Designing a nanobody against ribosomal protein L11 methyltransferase

This site on ribosomal protein L11 methyltransferase from Bacillales poses a mixed chemical problem. Hydrophobic side chains from a helix and a neighboring strand lie close to acidic residues, so a binder has to cover an oily surface while accommodating charged and polar groups.

Target sequence: MLDGVFERVDVIVANILAEVILLFPEDVYNTLKPGGLFIASGIIAEKAETVREAIRAAGLTVLTTEVQGDWVAVIAKRGEN

Starting nanobody: QVQLQESGGGLVQPGGSLRLSCIASGRISSLNVIGWFRQVPGKERTFVSGISLRSDSTYYVNSVKGRFTISRDRAKNTVYLQMNSLKPEDTAVYYCAAFDLLSTTLYWGQGTQVTVSS

A model of the two together, with the target as the first chain:
């Protein structure tokens, strides 16, 4: 009955290239608990909007984008429900 | 943990084809993405193509779109990169990489050399 354990988490932090992030935003949504946060960094600024669009398409809400030089971090939230 | 083994590299004429394979073994059920990077001596590794292990969605950088195809055989835990219409600028060491979202870990294979030369 309880043979497998899948943990949902409150926060996911991924420091990885935008191209890789684009392949797993649905996995992020499904892995977060309701109300959970996704913090994505390692994103070259030119690709920030593409990453935000993919995150939104997966059902997450983009809260902010933090800029450090040529790199950005995108912070997103899974809704409470 | 996760081991990745590439094969299929070699020397080929411009316009030729190669198929790279990446066999994943170990604790692979948690992996989210497998993809290919390449590296020219003196430069950083750059992304080439990737596939979501959950949805089979694929991504290609512009320089390889229409020429390269990523695919997988789920039963064999193998990801392929079919490389057609090869150009000298495709010459590089090709690395398989796998990403595990929960641990935020990127695993690397050993690399396989692809050389495109007349």
């Amino acid at each position: 009955m309880l043979d497998g354990v899948f943990e949902r988490v409150d926060v996911i932090v991924a420091n990885i290239l935008a191209e890789v992030i684009l392949l797993f935003p649905e996995d992020v949504y499904n892995t977060l608990k309701p109300g959970g946060l996704f913090i994505a960094s390692g994103i070259i600024a030119e690709k920030a909007e593409t990453v935000r669009e993919a995150i939104r398409a997966a059902g997450l809400t983009v809260l902010t984008t933090e800029v450090q030089g040529d790199w950005v971090a995108v912070i997103a939230k899974r809704g409470e429900n | 943990q996760v081991q990745l083994q590439e094969s299929g590299g070699g020397l080929v004429q411009p316009g030729g084809s190669l198929r790279l394979s990446c066999i994943a073994s170990g604790r692979i059920s948690s992996l989210n993405v497998i993809g290919w990077f390449r590296q020219v001596p003196g430069k950083e590794r750059t992304f080439v193509s990737g596939i979501s292990l959950r949805s089979d969605s694929t991504y290609y950088v512009n320089s390889v779109k229409g020429r390269f195809t990523i695919s997988r055989d789920r039963a064999k835990n193998t990801v392929y990169l079919q490389m057609n219409s090869l150009k000298p600028e495709d010459t590089a060491v090709y690395y398989c990489a796998a990403f595990d979202l929960l641990s935020t870990t990127l695993y690397w294979g050993q690399g396989t050399q692809v050389t495109v030369s007349s």

Numbering is sequential along each chain, with no antibody scheme applied. All structures, and all verdicts on whether binding rises, falls or holds, come from computation rather than measurement.

At the outset, binder Val33, Phe99 and Leu101 meet the target's hydrophobic surface around Phe24, while framework Phe37 and Phe47 cover target Leu17, Glu19 and Val20. Each step mutates the binder and is compared with the current lead, the best design up to that point.

Step 1. How would you describe the impact of Gly50Trp+Thr104Asn on binding? Result: Strongly negative, by prediction. Gly50 in CDR2 only grazes target Leu23, and Thr104 in CDR3 only grazes target Val13 and Ala14. The variant has no reliable bound pose. Tryptophan may be too bulky for a glycine's place, but this pair cannot separate the two mutations.

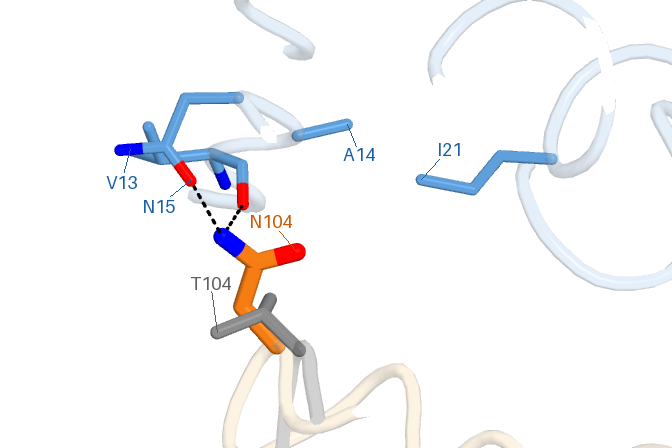
Thr104Asn near target Val13, Ala14 and Asn15, with the old side chain gray, the new one orange and target residues blue. Dashes in these pictures mark polar contacts in a single prediction; only those that persist from model to model count as bonds in the text.

Step 2. Would Leu106Val leave the binder binding any differently from the current lead? Result: Yes, it is predicted to bind much more weakly. Leu106 in CDR3 rests against target Ile16, and with valine no convincing complex emerges. The shorter side chain probably reaches this hydrophobic partner less well.

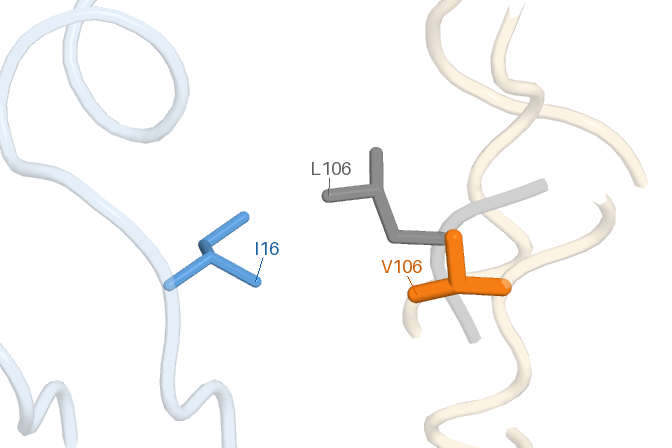
Leu106Val beside target Ile16.

Step 3. With Thr104Asn alone, is binding tightened or loosened? Result: Greatly tightened, by the look of the model. Where threonine hardly reached the target strand, asparagine lies against Ala14 and hydrogen-bonds to the backbone of Asn15. Binder Leu102 also gains contact with target Val9. The amide plausibly anchors CDR3, and its success points to Gly50Trp as the trouble in step 1. Thr104Asn is carried forward.

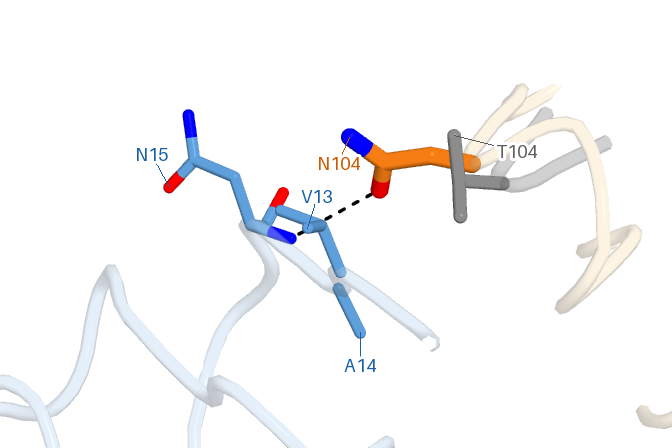
Thr104Asn with target Val13, Ala14 and Asn15.

Step 4. What is your best estimate of whether Arg54Lys strengthens, weakens or preserves binding? Result: Weakens, by the computed estimate. Both side chains at this CDR2 position lie against target Asp27, and both are positive. The contacts do not explain the loss, though arginine's broad, flat tip may fit better.

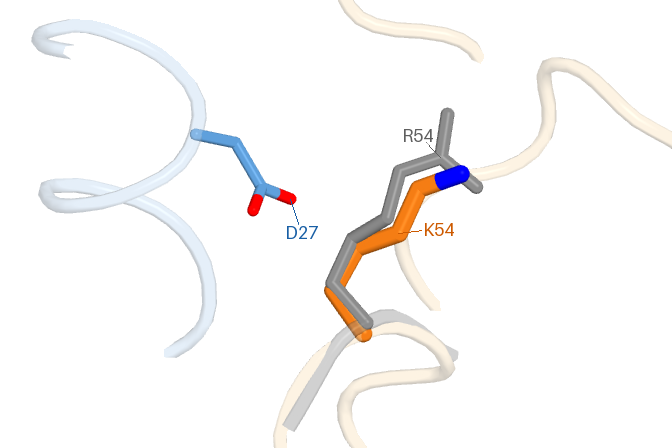
Arg54Lys beside target Asp27.

Step 5. What impact would you expect Asn32Phe to have on binding? Result: A large negative one, according to the prediction. Asn32 in CDR1 hydrogen-bonds to target Asp27, whereas the phenylalanine variant finds no dependable pose. A bulky, nonpolar ring is probably a poor neighbor for that carboxylate.

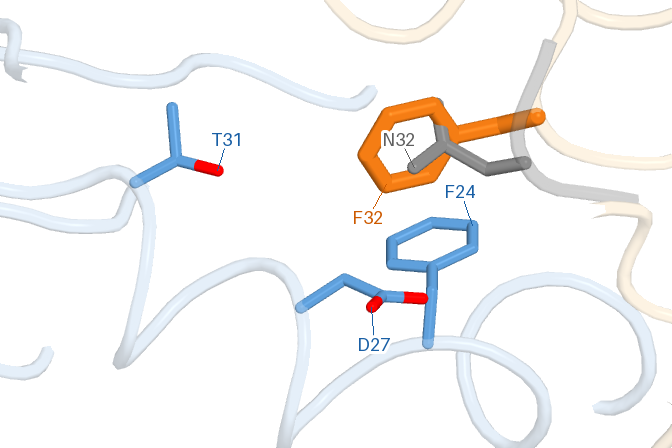
Asn32Phe with target Phe24, Asp27 and Thr31.

Step 6. Would Arg54Phe+Ser57Phe change how the current lead binds? Result: Yes, predicted binding is far weaker. In CDR2, Phe54 keeps arginine's contact with target Asp27 and adds Met1 and Glu26, while Phe57, like the serine, only brushes target Leu23. Wider contact need not be better contact: replacing a positive charge with a ring beside acidic residues may be costly, although neither mutation is tested alone.

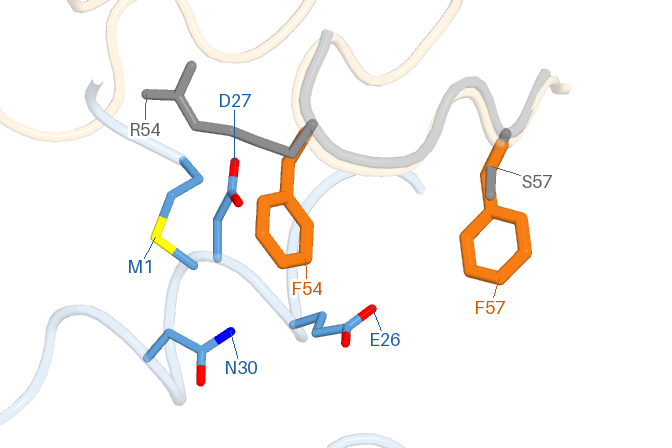
Arg54Phe+Ser57Phe with target Met1, Glu26, Asp27 and Asn30.

Step 7. Does Gly50Phe+Phe99Met tighten or loosen binding? Result: It loosens modelled binding greatly. Gly50 sits at the edge of target Leu23, and Phe99 in CDR3 covers target Ile16, Val20 and Phe24. The variant cannot be placed with confidence. Crowding at 50, loss of the ring at 99, or both could be responsible.

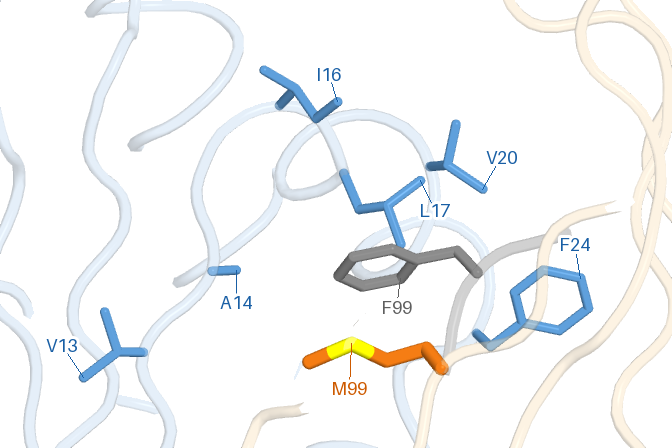
Phe99Met with target Ile16, Val20 and Phe24.

Step 8. Would you estimate that Ser55Arg strengthens, weakens or preserves binding? Result: Strengthens, by this prediction. Ser55 in CDR2 has no lasting contact with the target. Arginine reaches target Glu26, lying against it and forming a salt bridge, so length and positive charge both plausibly help. Ser55Arg joins the current lead.

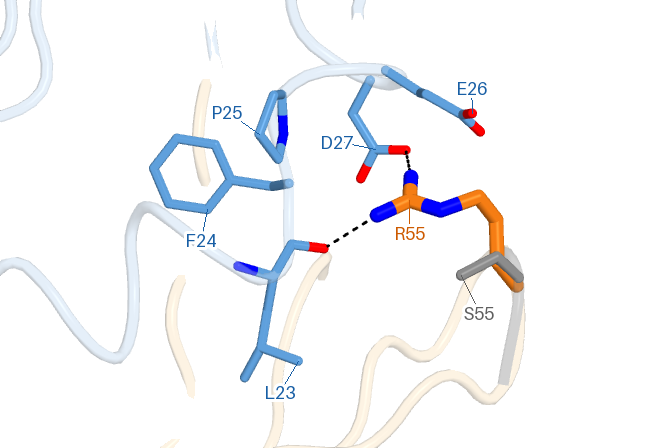
Ser55Arg with target Leu23, Glu26 and Asp27.

Step 9. How would you describe the effect of Phe99Tyr+Asp100Glu on binding? Result: Positive, the calculation suggests. Tyr99 keeps an aromatic ring on target Ile16, Val20 and Phe24, but drops the contact with Ala14 that phenylalanine makes in the current lead. Neither acid at binder position 100 touches the target steadily. These contacts leave the gain unexplained, and neither mutation can claim it alone. Both are carried forward.

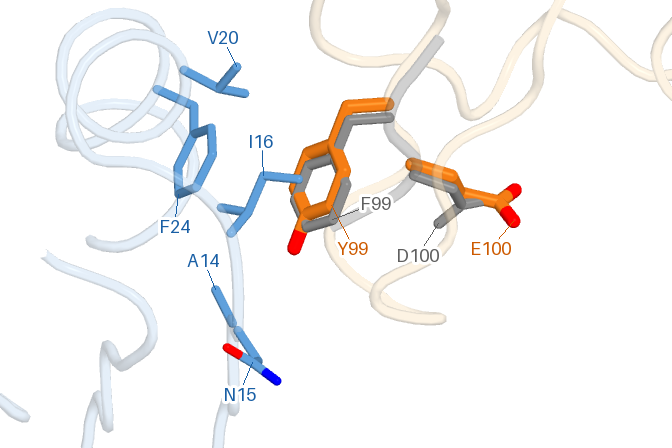
Phe99Tyr+Asp100Glu with target Ala14, Ile16, Val20 and Phe24.

Step 10. Would Asn32Gln+Arg55Met bind any differently from the current lead? Result: No, essentially no differently in the prediction. Gln32 touches target Asp27 without asparagine's hydrogen bond. Arg55 by now forms salt bridges with target Glu26 and Asp27 and hydrogen-bonds to the Leu23 backbone; methionine merely rests on Glu26. New contacts may compensate, as binder Ser52 touches target Leu23 and bonds to its backbone, and binder Arg54 reaches Glu26. The pair is not kept.

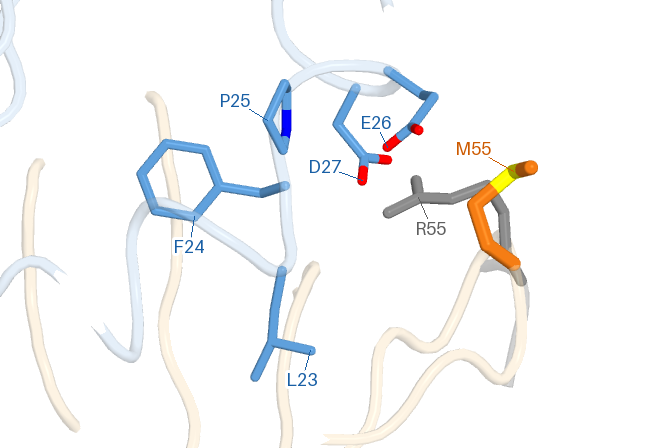
Arg55Met with target Leu23, Glu26 and Asp27.

Step 11. With Tyr99Gln, is binding tightened or loosened? Result: Sharply loosened, as modelled. Tyrosine spans target Ile16, Val20 and Phe24, and glutamine leaves no credible complex. A flexible polar side chain probably cannot replace a broad ring on this oily patch.

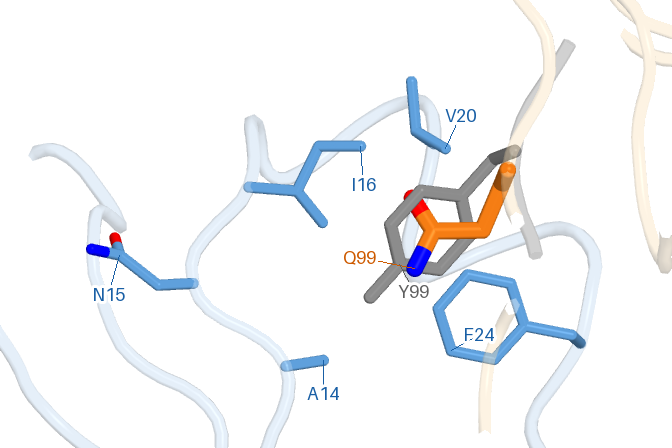
Tyr99Gln with target Ile16, Val20 and Phe24.

Step 12. Does Arg55Asn+Asn104Asp strengthen, weaken or preserve binding, at your best estimate? Result: Preserves it, by the computed estimate. Asn55 trades arginine's salt bridges and backbone bond for a hydrogen bond to target Glu26. Asp104, similar in shape to asparagine, still lies against target Ala14 and bonds to the Asn15 backbone. Shape may matter more than charge at 104, and a salt bridge at 55 seems dispensable in this pairing. The current lead stays.

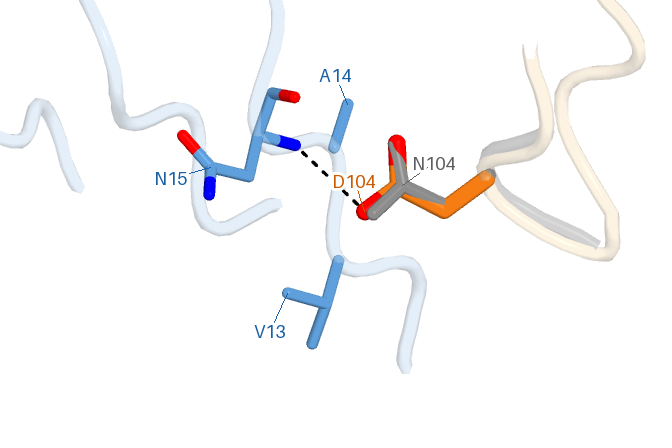
Asn104Asp with target Val13, Ala14 and Asn15.

Step 13. What is the likely impact of Gly50Tyr on binding? Result: Strongly negative, in the prediction. Glycine scarcely touches target Leu23, yet putting tyrosine there leaves no trustworthy pose. Tested alone, this ring echoes the variants carrying tryptophan and phenylalanine at 50, suggesting that there is too little room for an aromatic side chain.

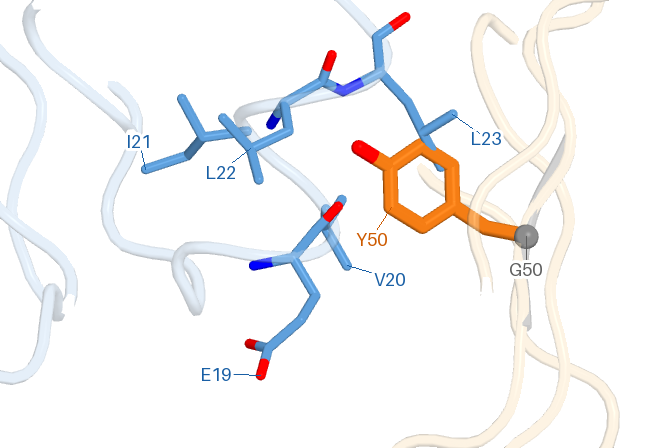
Gly50Tyr laid onto the earlier design's pose, with target Glu19, Val20, Leu22 and Leu23.

Step 14. Would Leu101Gln make the binder bind any differently? Result: Yes, far more weakly by prediction. Leu101 in CDR3 nestles among target Ile12, Phe24, Asp27 and Val28. Glutamine loses Ile12 but hydrogen-bonds to target Thr31 and the backbone of Asp27 and Val28. The binder shifts, and its Leu102 loses contact with Thr31. The new hydrogen bonds apparently cannot repay the lost hydrophobic fit.

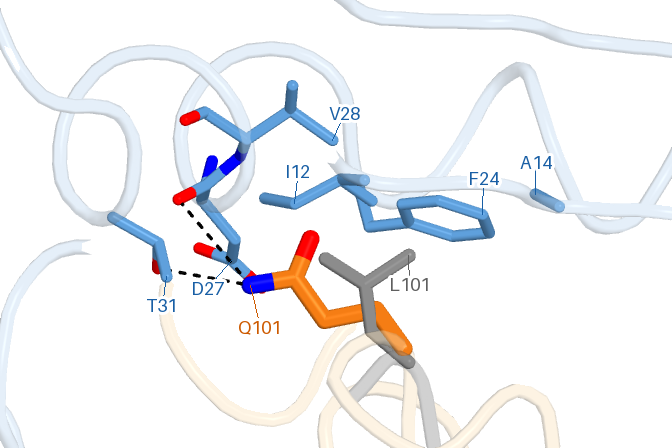
Leu101Gln with target Ile12, Phe24, Asp27, Val28 and Thr31.

Step 15. Is binding tightened or loosened by Tyr59Leu? Result: Seemingly neither, in the model. Leucine at this CDR2 position covers target Glu19, Leu22 and Leu23 as tyrosine does, although binder Phe47 loses contact with target Val20. Nonpolar bulk appears sufficient here, with or without a ring. The current lead retains Tyr59.

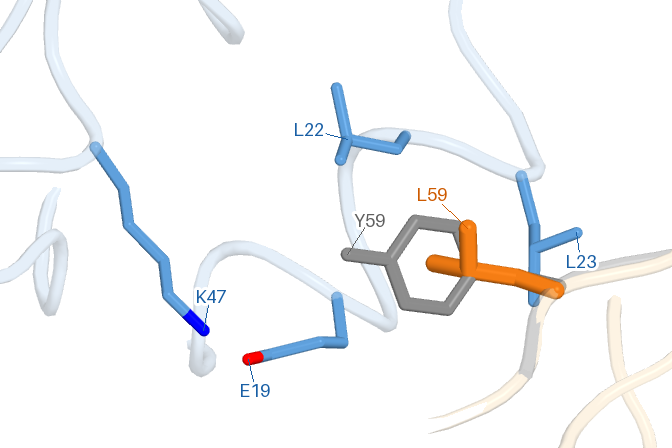
Tyr59Leu with target Glu19, Leu22 and Leu23.

Step 16. Can you estimate whether Arg55Val+Tyr99Val strengthens, weakens or preserves binding? Result: Weakens it greatly, by this prediction. The pair removes arginine from beside target Glu26 and Asp27 and the ring from target Ile16, Val20 and Phe24, and no reliable pose remains. Since other pairs tolerate replacing Arg55, the small valine at 99 is the likelier cause, though it is not isolated.

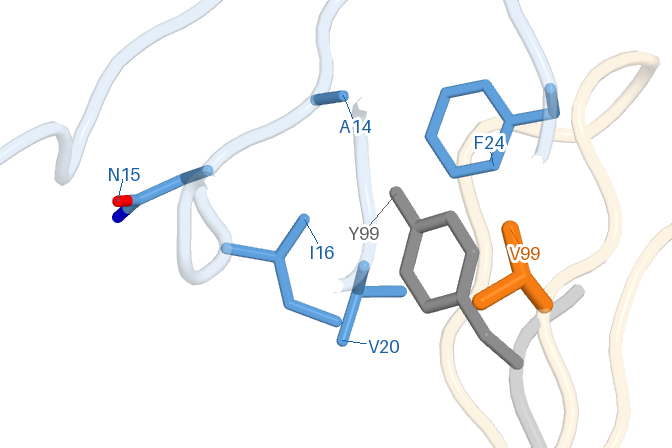
Tyr99Val with target Ile16, Val20 and Phe24.

Step 17. How would you describe the impact of Asn104Gln+Leu106Val on binding? Result: Negative, by the calculation. The longer Gln104 touches target Val13 instead of Ala14 and loses the bond to the Asn15 backbone. Val106 only skims target Ile16, consistent with the short reach suspected in step 2, although a pose survives here. Either loss could contribute.

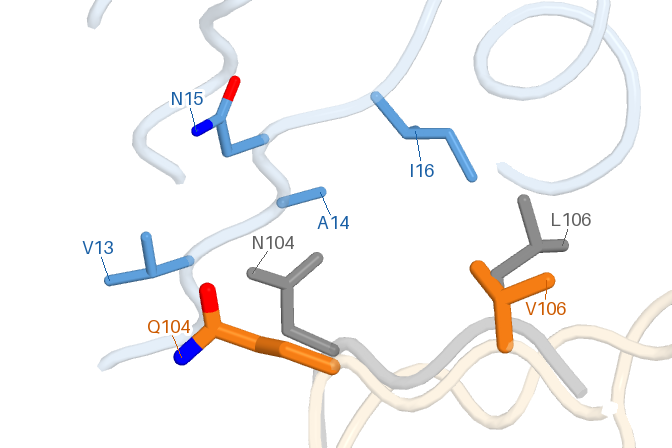
Asn104Gln+Leu106Val with target Val13, Ala14, Asn15 and Ile16.

The best design overall comes from step 9 and carries Ser55Arg+Phe99Tyr+Asp100Glu+Thr104Asn. It is predicted to bind far better than the starting nanobody, with a confidently modelled interface.

Final sequence: QVQLQESGGGLVQPGGSLRLSCIASGRISSLNVIGWFRQVPGKERTFVSGISLRRDSTYYVNSVKGRFTISRDRAKNTVYLQMNSLKPEDTAVYYCAAYELLSNTLYWGQGTQVTVSS

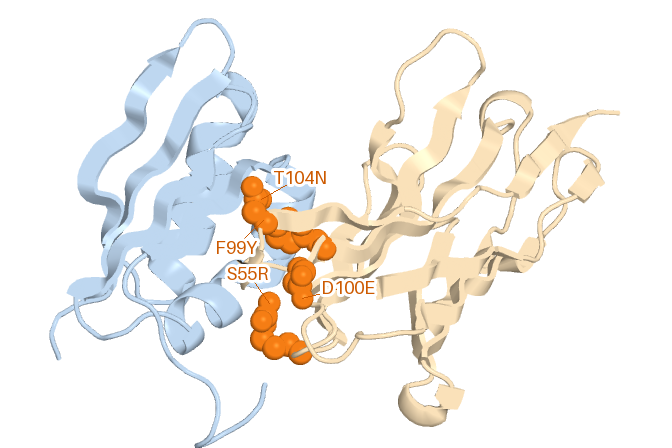
The whole final complex, with the target pale blue, the binder pale orange and side chains that differ from the start as orange spheres.

For this target, the predictions favor a hydrophobic center supplied largely by the binder's CDR3: an aromatic ring at 99 over target Ile16, Val20 and Phe24, leucine at 101 against target Ile12, Phe24 and Val28, and leucine at 106 to reach target Ile16. Binder Val33, Phe37, Phe47 and Leu102 extend this cover but are never varied. Position 59 accepts tyrosine or leucine.

Around that center, they favor well-placed polar groups. Asparagine at binder 104 reaches the target's Asn15 backbone, and aspartate appears able to do the same. Facing target Glu26 and Asp27, the preferred binder residues are Asn32, Arg54 and Arg55. Paired mutations suggest that glutamine can serve at 32, and that methionine or asparagine can serve at 55, where each still reaches Glu26.

The predictions argue against aromatic rings in place of binder Gly50 or Asn32, lysine at 54, phenylalanines at 54 and 57 together, and valine at 106. They also disfavor glutamine at 99 or 101, even where it adds hydrogen bonds.